# Antibody substitutions against a DUF6968 protein

The target is a DUF6968 domain-containing protein from Myxococcia.

Target sequence: MKGAIASVEIFVAEAGTTEGQRRRLTLTVTAPDRADDGGGWMCRVALADLHRPTAVTGLDSVSALGAAIAQARAWLDALDAQGATLFRDRKGESRFQLE

Starting antibody Fv, numbered sequentially along each chain: VH: EVQLVESGGGLIQPGGSLRLSCAASGLTLSSNDMSWVRQAPGKGLEWVSVIDTGGSTYYADSVKGRFTISRDNSKNTLYLQMNSLRAEDTAVYYCARNAGPLKSWGQGTLVTVSS VL: DIQMTQSPSSLSASVGDRVTITCQASQDGYGGPNWYQQKPGKAPKLLIYDADDLETGVPSRFSGSGSGTDFTFTISSLQPEDIATYYCQQSDWDTVTFGQGTRLEIK

In silico complex, binder last:
């Protein structure tokens, strides 16, 4: 994955989902980089195959990275609000939470 | 079940304009990135444009400055405004949900640009 | 932008054959590769996403592999209904790129 600094596979179960029906999502965050306009920093975050890479910005590289994690949390919170359960494995033996 | 239905295709002269529509059901456009993909007769797939949930838009170089992707969330409808049409824009135009992979596709609408 | 070079451009094979299609990216991408089947007169259908994961409802005879820039799509035992054109696809940050396609025919 080009530019990735962090990645995790997350397995999603809808209500009533049986083992083996959990869908794989892959959360990826890239290294912050200077924005093309020179005014700040940009970081990209994706949740394949639900959300394509999305650019977020910050005044510095740490803020841009923090915004990327916040975007990821918002996406995962939306799944939770829809009744999905998140796991670290396809068998559903370990729950996933983004701290 | 997701359904995407394109409309608005037809025959147009070079230099003309046309607006395509993609009506969605089973899918909320405000919560999903959407793309247009085209396919010239007998040719391969060519990505055209994407609009993300925040309203940012991106285009293939071949259409930049001539095509505009947009959506109307109240009608759950995606649009492609095509201006300054050329013969090479002749294609079947598909809308699709873009999650990285293009997961749900419409059946396409044909645009023919010819004298 | 990423260029995707797909090989071969066409092939003929018999029912039961193992079929392999390759795709080479000019550089690493951010998503994919994804593989699509398009039957004549129909919209493309996603078969495989993120190199090797099957989309729901796709028969297990379809598979994908590879990493970095070199990727492979395989049909383990070709069936008559597999007549189609197959495309690989990858994303750059702002754009999407398809391979030029592989037309598969049954002999």
């Amino acid at each position: 994955m080009k530019g990735a600094i962090a990645s995790v596979e997350i397995f999603v179960a809808e209500a009533g989902t049986t083992e083996g029906q959990r869908r794989r999502l892959t959360l990826t965050v890239t290294a912050p980089d200077r924005a093309d306009d020179g005014g700040g920093w940009m970081c990209r975050v994706a949740l394949a195959d639900l959300h394509r890479p999305t650019a977020v910005t910050g005044l510095d590289s740490v803020s841009a990275l923090g915004a990327a994690i916040a975007q990821a949390r918002a996406w995962l919170d939306a799944l939770d609000a829809q009744g999905a359960t998140l796991f670290r494995d396809r068998k559903g033996e370990s729950r996933f939470q983004l701290e | 079940e997701v359904q995407l239905v394109e409309s608005g295709g037809g025959l147009i002269q070079p230099g003309g304009s046309l607006r395509l529509s993609c009506a969605a059901s089973g899918l909320t456009l405000s919560s999903n990135d959407m793309s247009w993909v085209r396919q010239a007769p007998g040719k391969g797939l060519e990505w055209v444009s994407v609009i993300d949930t925040g309203g940012s838009t991106y285009y293939a170089d071949s259409v930049k400055g001539r095509f505009t992707i947009s959506r109307d969330n109240s009608k759950n409808t995606l649009y492609l405004q095509m201006n300054s049409l050329r013969a090479e824009d002749t294609a079947v135009y598909y809308c699709a949900r873009n999650a990285g992979p293009l997961k749900s596709w419409g059946q396409g609408t044909l645009v023919t640009v010819s004298s | 932008d990423i260029q995707m070079t797909q090989s071969p451009s066409s092939l003929s094979a018999s029912v039961g054959d193992r079929v392999t299609i390759t795709c080479q990216a000019s550089q690493d991408g951010y998503g994919g590769p994804n593989w699509y089947q398009q039957k004549p007169g129909k919209a493309p259908k996603l078969l495989i996403y993120d190199a090797d994961d099957l989309e729901t409802g796709v028969p297990s005879r379809f598979s994908g592999s590879g990493s970095g820039t070199d990727f492979t799509f395989t049909i383990s035992s070709l069936q008559p209904e597999d007549i189609a054109t197959y495309y690989c696809q990858q994303s750059d940050w702002d754009t999407v790129t398809f391979g030029q396609g592989t037309r598969l025919e049954i002999k």

All structures and outcomes here are computed, and none has been confirmed by experiment.

## Design 1: light p.Tyr49Lys

Problem: Light Tyr49, a framework residue, rests against target Asp49. Is predicted binding impaired by p.Tyr49Lys?

Solution: Not at all; it is greatly enhanced, and this design becomes the parent, the basis for further substitutions. Lysine keeps the contact and adds a salt bridge to target Asp49, while heavy Ala99 gains a backbone hydrogen bond to the same residue. Pairing the charge probably outweighs the salt bridges lost elsewhere.

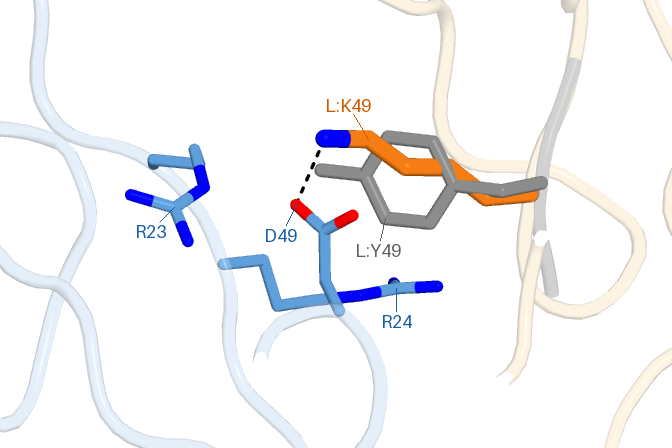
Light p.Tyr49Lys beside target Arg23, Arg24 and Asp49, with the old side chain gray, the new one orange and target residues blue. These views use one predicted model apiece and draw its polar contacts as dashes; the text goes by what most predictions agree on, which may be fewer bonds.

## Design 2: heavy p.Tyr58Phe

Problem: Heavy Tyr58, in CDR-H2, only grazes target Arg52. Identify the impact of p.Tyr58Phe on predicted binding strength.

Solution: Predicted strength is essentially unaffected, so the parent stays. Phenylalanine lies against target Arg52, and the missing hydroxyl seems to matter little.

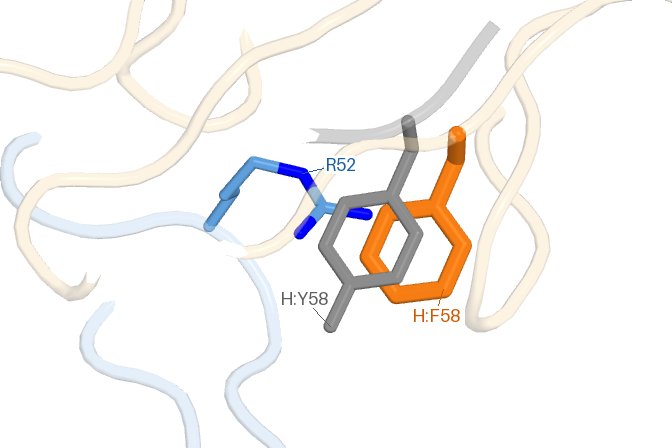
Heavy p.Tyr58Phe with target Arg52.

## Design 3: light p.Asp94Trp

Problem: Light Asp94, in CDR-L3, makes slight contact with target Arg52. Is the interaction likely to be reinforced by p.Asp94Trp?

Solution: No, it is predicted to be severely undermined, and the parent stays. Tryptophan merely brushes target Arg44 and Arg52. The contacts do not explain so large a drop, though removing a negative charge near two arginines may contribute.

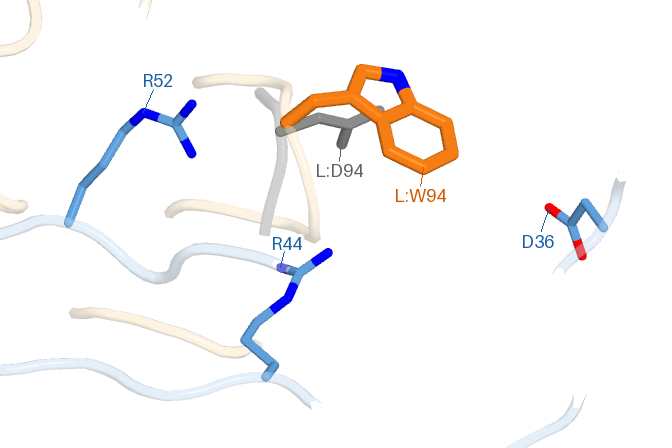
Light p.Asp94Trp with target Asp36, Arg44 and Arg52.

## Design 4: heavy p.Asn98Asp

Problem: Heavy Asn98, in CDR-H3, sits against target Arg52. Up, down or flat: how does p.Asn98Asp affect predicted binding?

Solution: Up, and this design is the new parent. Aspartate retains the contact and forms a salt bridge with target Arg52, probably helping by adding a complementary charge with little change in shape. Light Asp92 also gains a salt bridge to target Arg44.

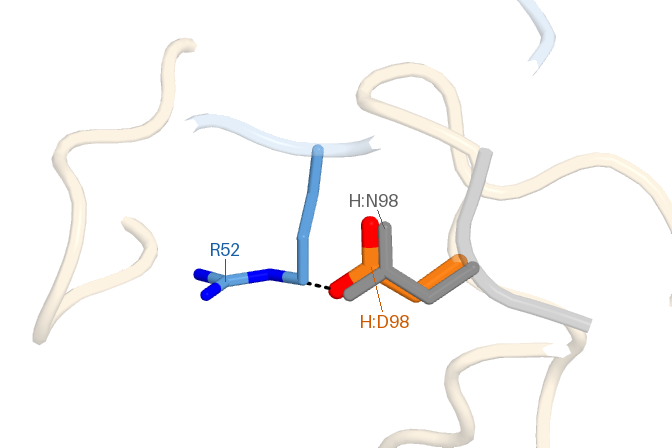
Heavy p.Asn98Asp with target Arg52.

## Design 5: light p.Lys49Tyr

Problem: Light Lys49 touches target Asp49 and forms a salt bridge with it. Would p.Lys49Tyr be preferred over the parent for engaging the target?

Solution: No, the parent is predicted to bind far better and is kept. Tyrosine still touches target Asp49 and hydrogen-bonds to the backbone of target Arg24. However, the salt bridge disappears, as does the backbone bond from heavy Ala99, supporting the value of a positive charge here.

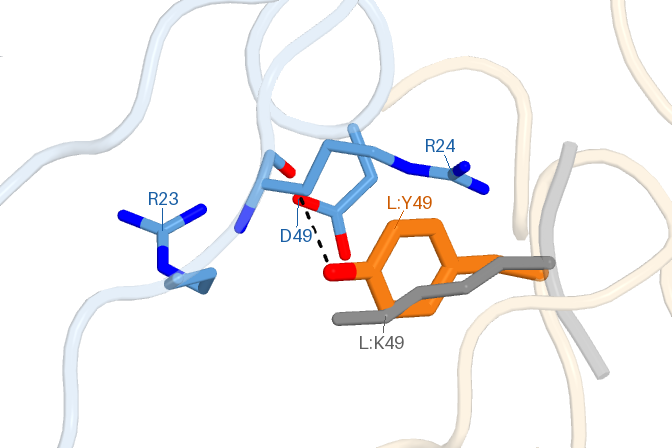
Light p.Lys49Tyr with target Arg23, Arg24 and Asp49.

## Design 6: light p.Lys49Tyr/p.Trp93Tyr

Problem: Light Lys49 pairs with target Asp49. Light Trp93, in CDR-L3, covers target Met42, Arg44, Thr54 and Ala55, with a backbone hydrogen bond to target Arg52. Is predicted binding impaired by p.Lys49Tyr/p.Trp93Tyr?

Solution: Yes, it is impaired, and the parent stays. Light Tyr93 reproduces the tryptophan's contacts, so the lost lysine salt bridge is the likelier cause. The drop is smaller than with p.Lys49Tyr alone, for reasons the contacts leave unclear.

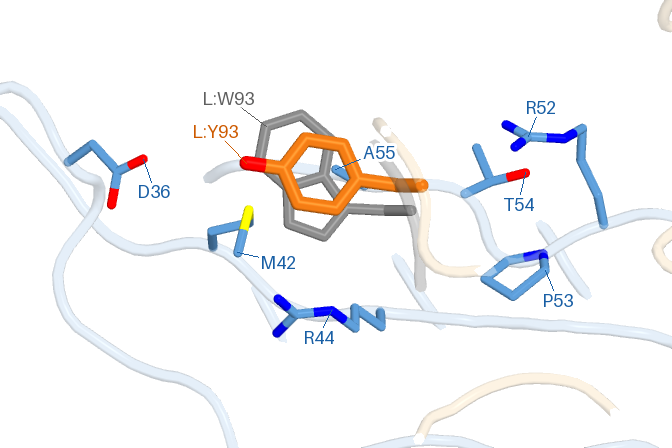
Light p.Trp93Tyr with target Met42, Arg44, Arg52, Thr54 and Ala55.

## Design 7: light p.Asp52Ile

Problem: Light Asp52, in CDR-L2, forms a salt bridge with target Arg24. Identify the impact of p.Asp52Ile on predicted binding strength.

Solution: Predicted strength is about the same, and the parent is retained. Isoleucine lies against target Arg24, and several contacts shift elsewhere. This salt bridge appears dispensable, perhaps because light Asp50 and Asp53 also pair with that arginine.

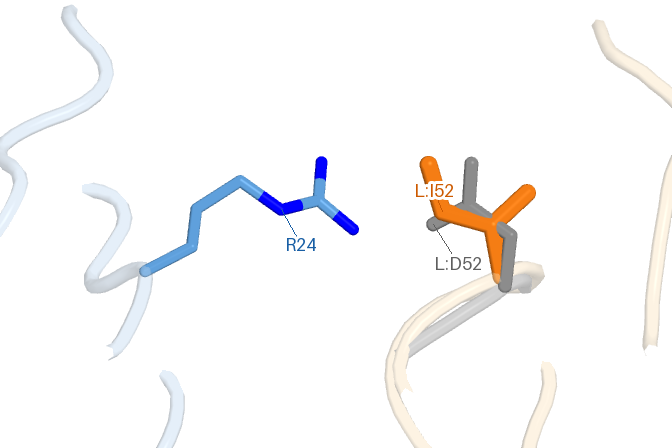
Light p.Asp52Ile with target Arg24, the old binder laid onto the new pose.

## Design 8: light p.Tyr30Leu/p.Asp50Gly

Problem: Light Tyr30, in CDR-L1, contacts target Thr28, Thr30, Arg44 and Pro53, hydrogen-bonding to the arginine. Light Asp50, in CDR-L2, makes a salt bridge and a backbone hydrogen bond with target Arg24, plus a hydrogen bond to target Thr26. Is the interaction likely to be reinforced by p.Tyr30Leu/p.Asp50Gly?

Solution: Yes, it is predicted to be reinforced, and both substitutions enter the parent. Leucine loses the hydrogen bond but keeps the packing and also reaches target Ala46. Glycine retains only the backbone bond. A snugger nonpolar fit or less crowding of acidic groups could explain the gain, but neither substitution is tested alone.

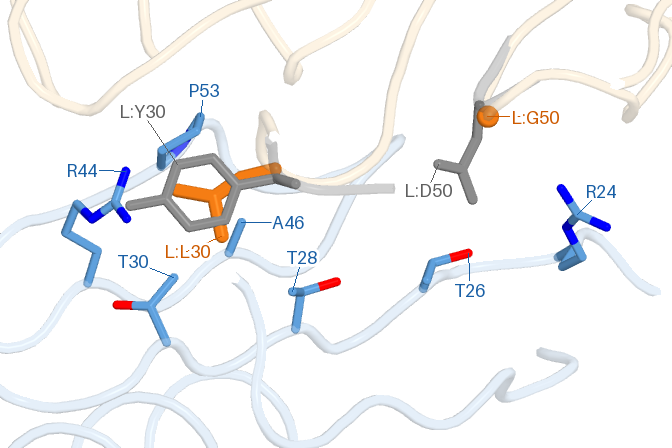
Light p.Tyr30Leu/p.Asp50Gly with target Arg24, Thr26, Thr28, Thr30, Arg44, Ala46 and Pro53.

## Design 9: heavy p.Asp98Glu

Problem: Heavy Asp98 forms a salt bridge with target Arg52. Up, down or flat: how does p.Asp98Glu affect predicted binding?

Solution: Flat, so aspartate stays. Glutamate makes the same contacts, suggesting that charge matters more here than side-chain length.

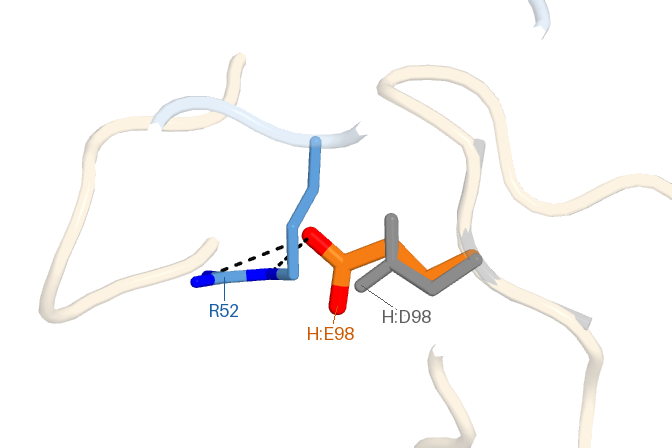
Heavy p.Asp98Glu with target Arg52.

## Design 10: light p.Gly31Ala

Problem: Light Gly31, in CDR-L1, skims target Thr28 and Ala48. Would p.Gly31Ala be preferred over the parent?

Solution: No; neither is predicted to bind better, and glycine stays. Alanine settles against target Ala48 and Pro53. There seems to be room for a methyl group, but little reward for it.

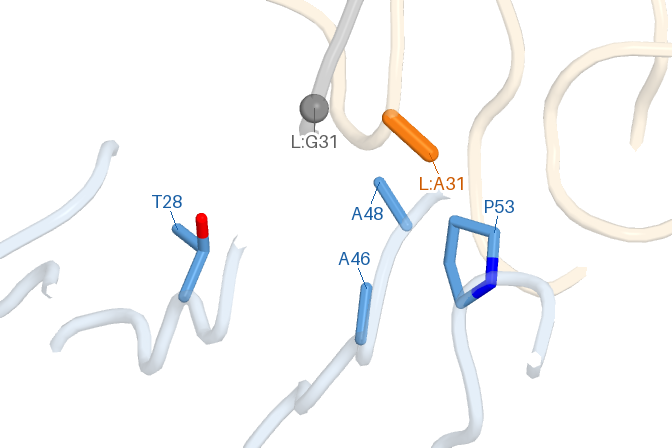
Light p.Gly31Ala with target Thr28, Ala46, Ala48 and Pro53.

## Design 11: light p.Leu30Phe/p.Trp93Tyr

Problem: Light Leu30 contacts target Thr28, Thr30, Arg44, Ala46 and Pro53, while light Trp93 covers target Met42, Arg44, Thr54 and Ala55. Is predicted binding impaired by p.Leu30Phe/p.Trp93Tyr?

Solution: No, it is preserved, and the parent is unchanged. Both new rings keep their predecessors' contacts, and the tyrosine adds target Pro53. Both sites seem to accept alternative bulky side chains, although opposing effects could be cancelling.

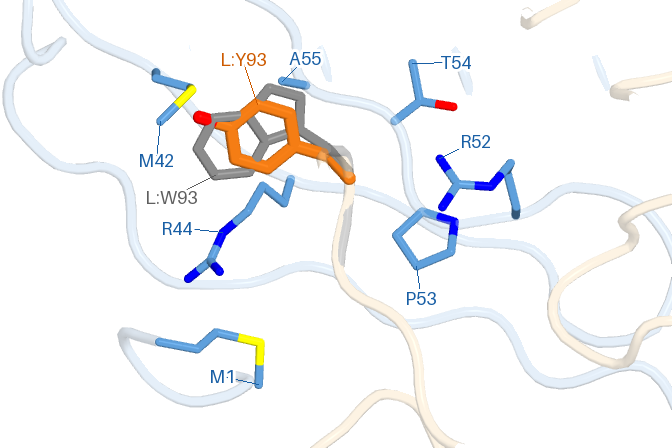
Light p.Trp93Tyr with target Met42, Arg44, Pro53, Thr54 and Ala55.

## Design 12: light p.Asp52Glu

Problem: Light Asp52 pairs with target Arg24. Identify the impact of p.Asp52Glu on predicted binding strength.

Solution: Predicted strength decreases, so the parent stays. Glutamate keeps the salt bridge but brings its charge close to target Glu9. Repulsion is a plausible cause, consistent with the earlier tolerance of uncharged isoleucine.

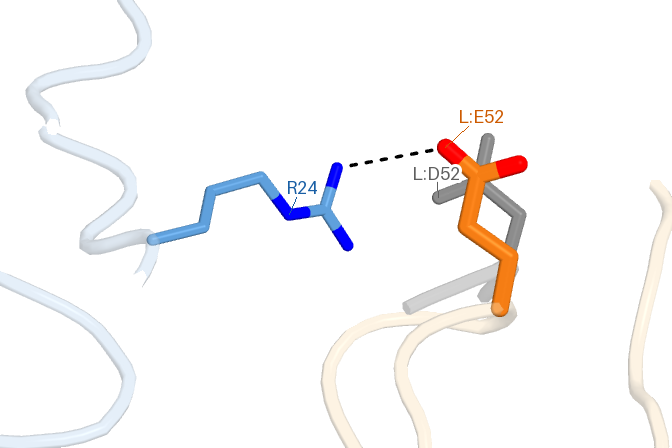
Light p.Asp52Glu with target Arg24.

## Design 13: heavy p.Arg97Glu/p.Pro101Leu

Problem: In CDR-H3, heavy Arg97 grazes target Leu50 and heavy Pro101 rests on target Asp49. Is the interaction likely to be reinforced by p.Arg97Glu/p.Pro101Leu?

Solution: No, it is predicted to be left much as is, and neither substitution is kept. Glutamate finds no lasting partner on the target, and leucine takes over the proline's contact. With no new pairing from either side chain, there is probably little to gain.

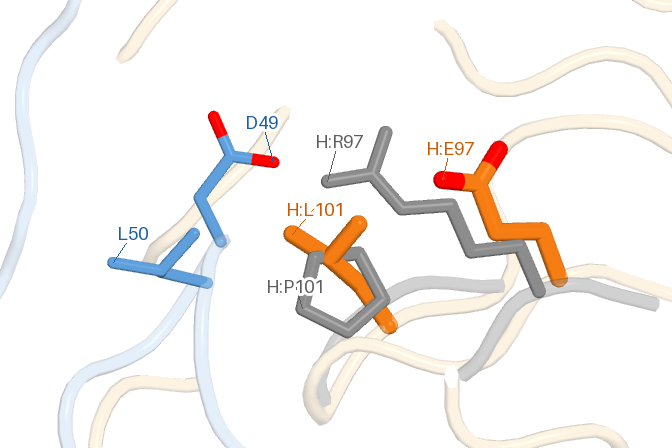
Heavy p.Arg97Glu/p.Pro101Leu with target Asp49 and Leu50.

## Design 14: heavy p.Gly100Arg

Problem: Heavy Gly100, in CDR-H3, is in faint contact with target Arg52. Up, down or flat: how does p.Gly100Arg affect predicted binding?

Solution: Down, and the parent stays. The new arginine presses against target Arg52 and Pro53 and makes a backbone hydrogen bond with target Asp49. However, it puts two positive charges together, and light Leu30 loses contact with target Thr30 and Arg44. Repulsion and added bulk probably outweigh the gains.

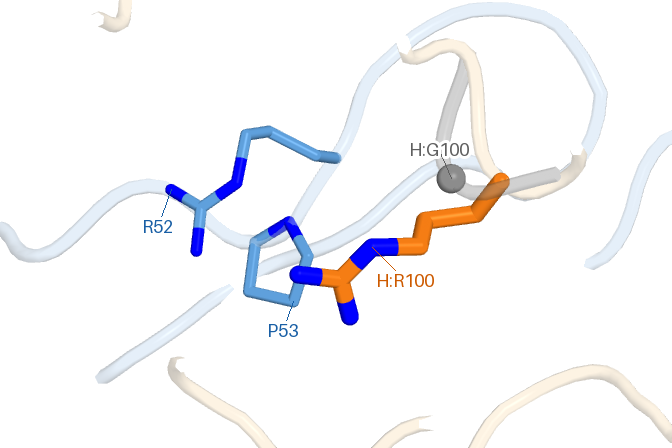
Heavy p.Gly100Arg with target Arg52 and Pro53.

## Design 15: light p.Ser91Phe

Problem: Light Ser91, in CDR-L3, lies against target Pro53. Would p.Ser91Phe be preferred over the parent?

Solution: No, the parent is predicted to bind better and is kept. Phenylalanine still touches target Pro53, but light Trp93 loses target Thr54 and Ala55, and light Leu30 loses target Arg44. The ring may wedge its neighbors away from the surface.

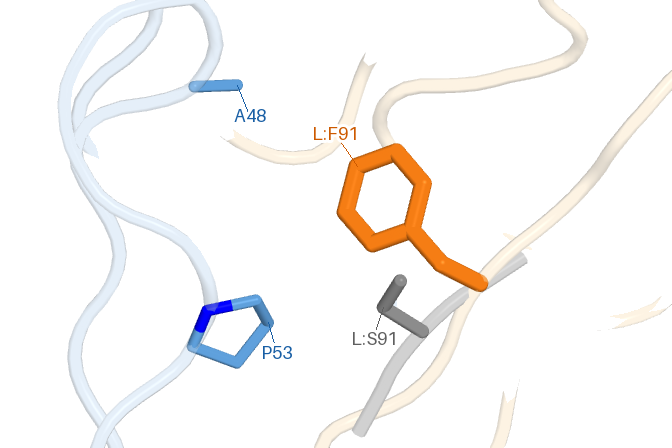
Light p.Ser91Phe with target Ala48 and Pro53.

## Design 16: heavy p.Lys103Pro

Problem: Heavy Lys103, in CDR-H3, forms a salt bridge with target Asp49 and lies near target Arg23. Is predicted binding impaired by p.Lys103Pro?

Solution: No, it is preserved, and the parent stays. Proline makes no steady contact with the target. Losing the attraction to the aspartate may be offset by relieving repulsion from the arginine.

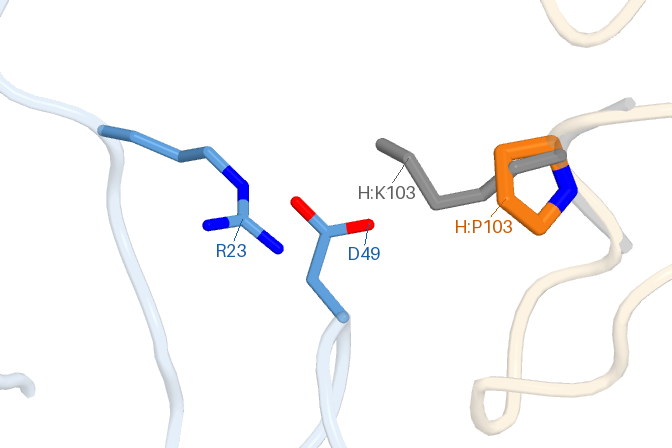
Heavy p.Lys103Pro with target Arg23 and Asp49.

## What the target wants from a binder

The best overall is design 8, which carries heavy p.Asn98Asp and light p.Tyr30Leu/p.Tyr49Lys/p.Asp50Gly. It is predicted to bind far better than the starting antibody, with a confidently modelled interface.

Final sequence: VH: EVQLVESGGGLIQPGGSLRLSCAASGLTLSSNDMSWVRQAPGKGLEWVSVIDTGGSTYYADSVKGRFTISRDNSKNTLYLQMNSLRAEDTAVYYCARDAGPLKSWGQGTLVTVSS VL: DIQMTQSPSSLSASVGDRVTITCQASQDGLGGPNWYQQKPGKAPKLLIKGADDLETGVPSRFSGSGSGTDFTFTISSLQPEDIATYYCQQSDWDTVTFGQGTRLEIK

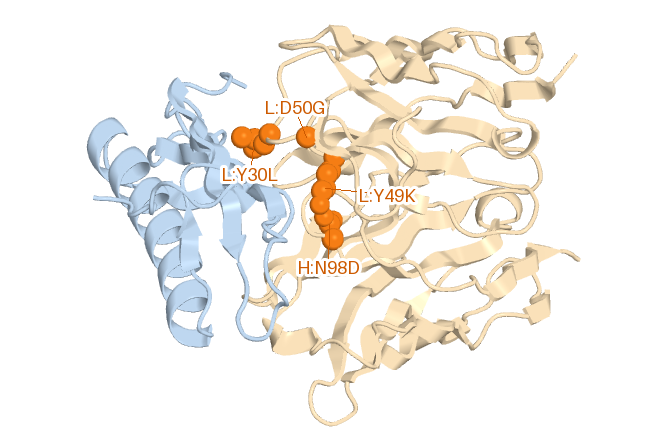
The whole final complex, with the target pale blue, the binder pale orange and side chains that differ from the start as orange spheres.

The predictions favor complementary charges at the target's loop around Asp49 and Arg52: lysine at light 49 for the aspartate, and either acidic residue at heavy 98 for the arginine. In the final model, light Asp92 also pairs with target Arg44, and light Asp53 with target Arg24 and Arg90, though neither position is varied. The salt bridges from light Asp52 and heavy Lys103 each appear expendable.

On the neighboring strands, the predictions favor a bulky nonpolar residue at light 30, with leucine arriving alongside glycine at light 50. An aromatic ring at light 93 covers target Met42, Arg44, Thr54 and Ala55.

They disfavor tyrosine at light 49, large rings at light 91 and 94, and like charges brought together, as with arginine at heavy 100 or glutamate at light 52.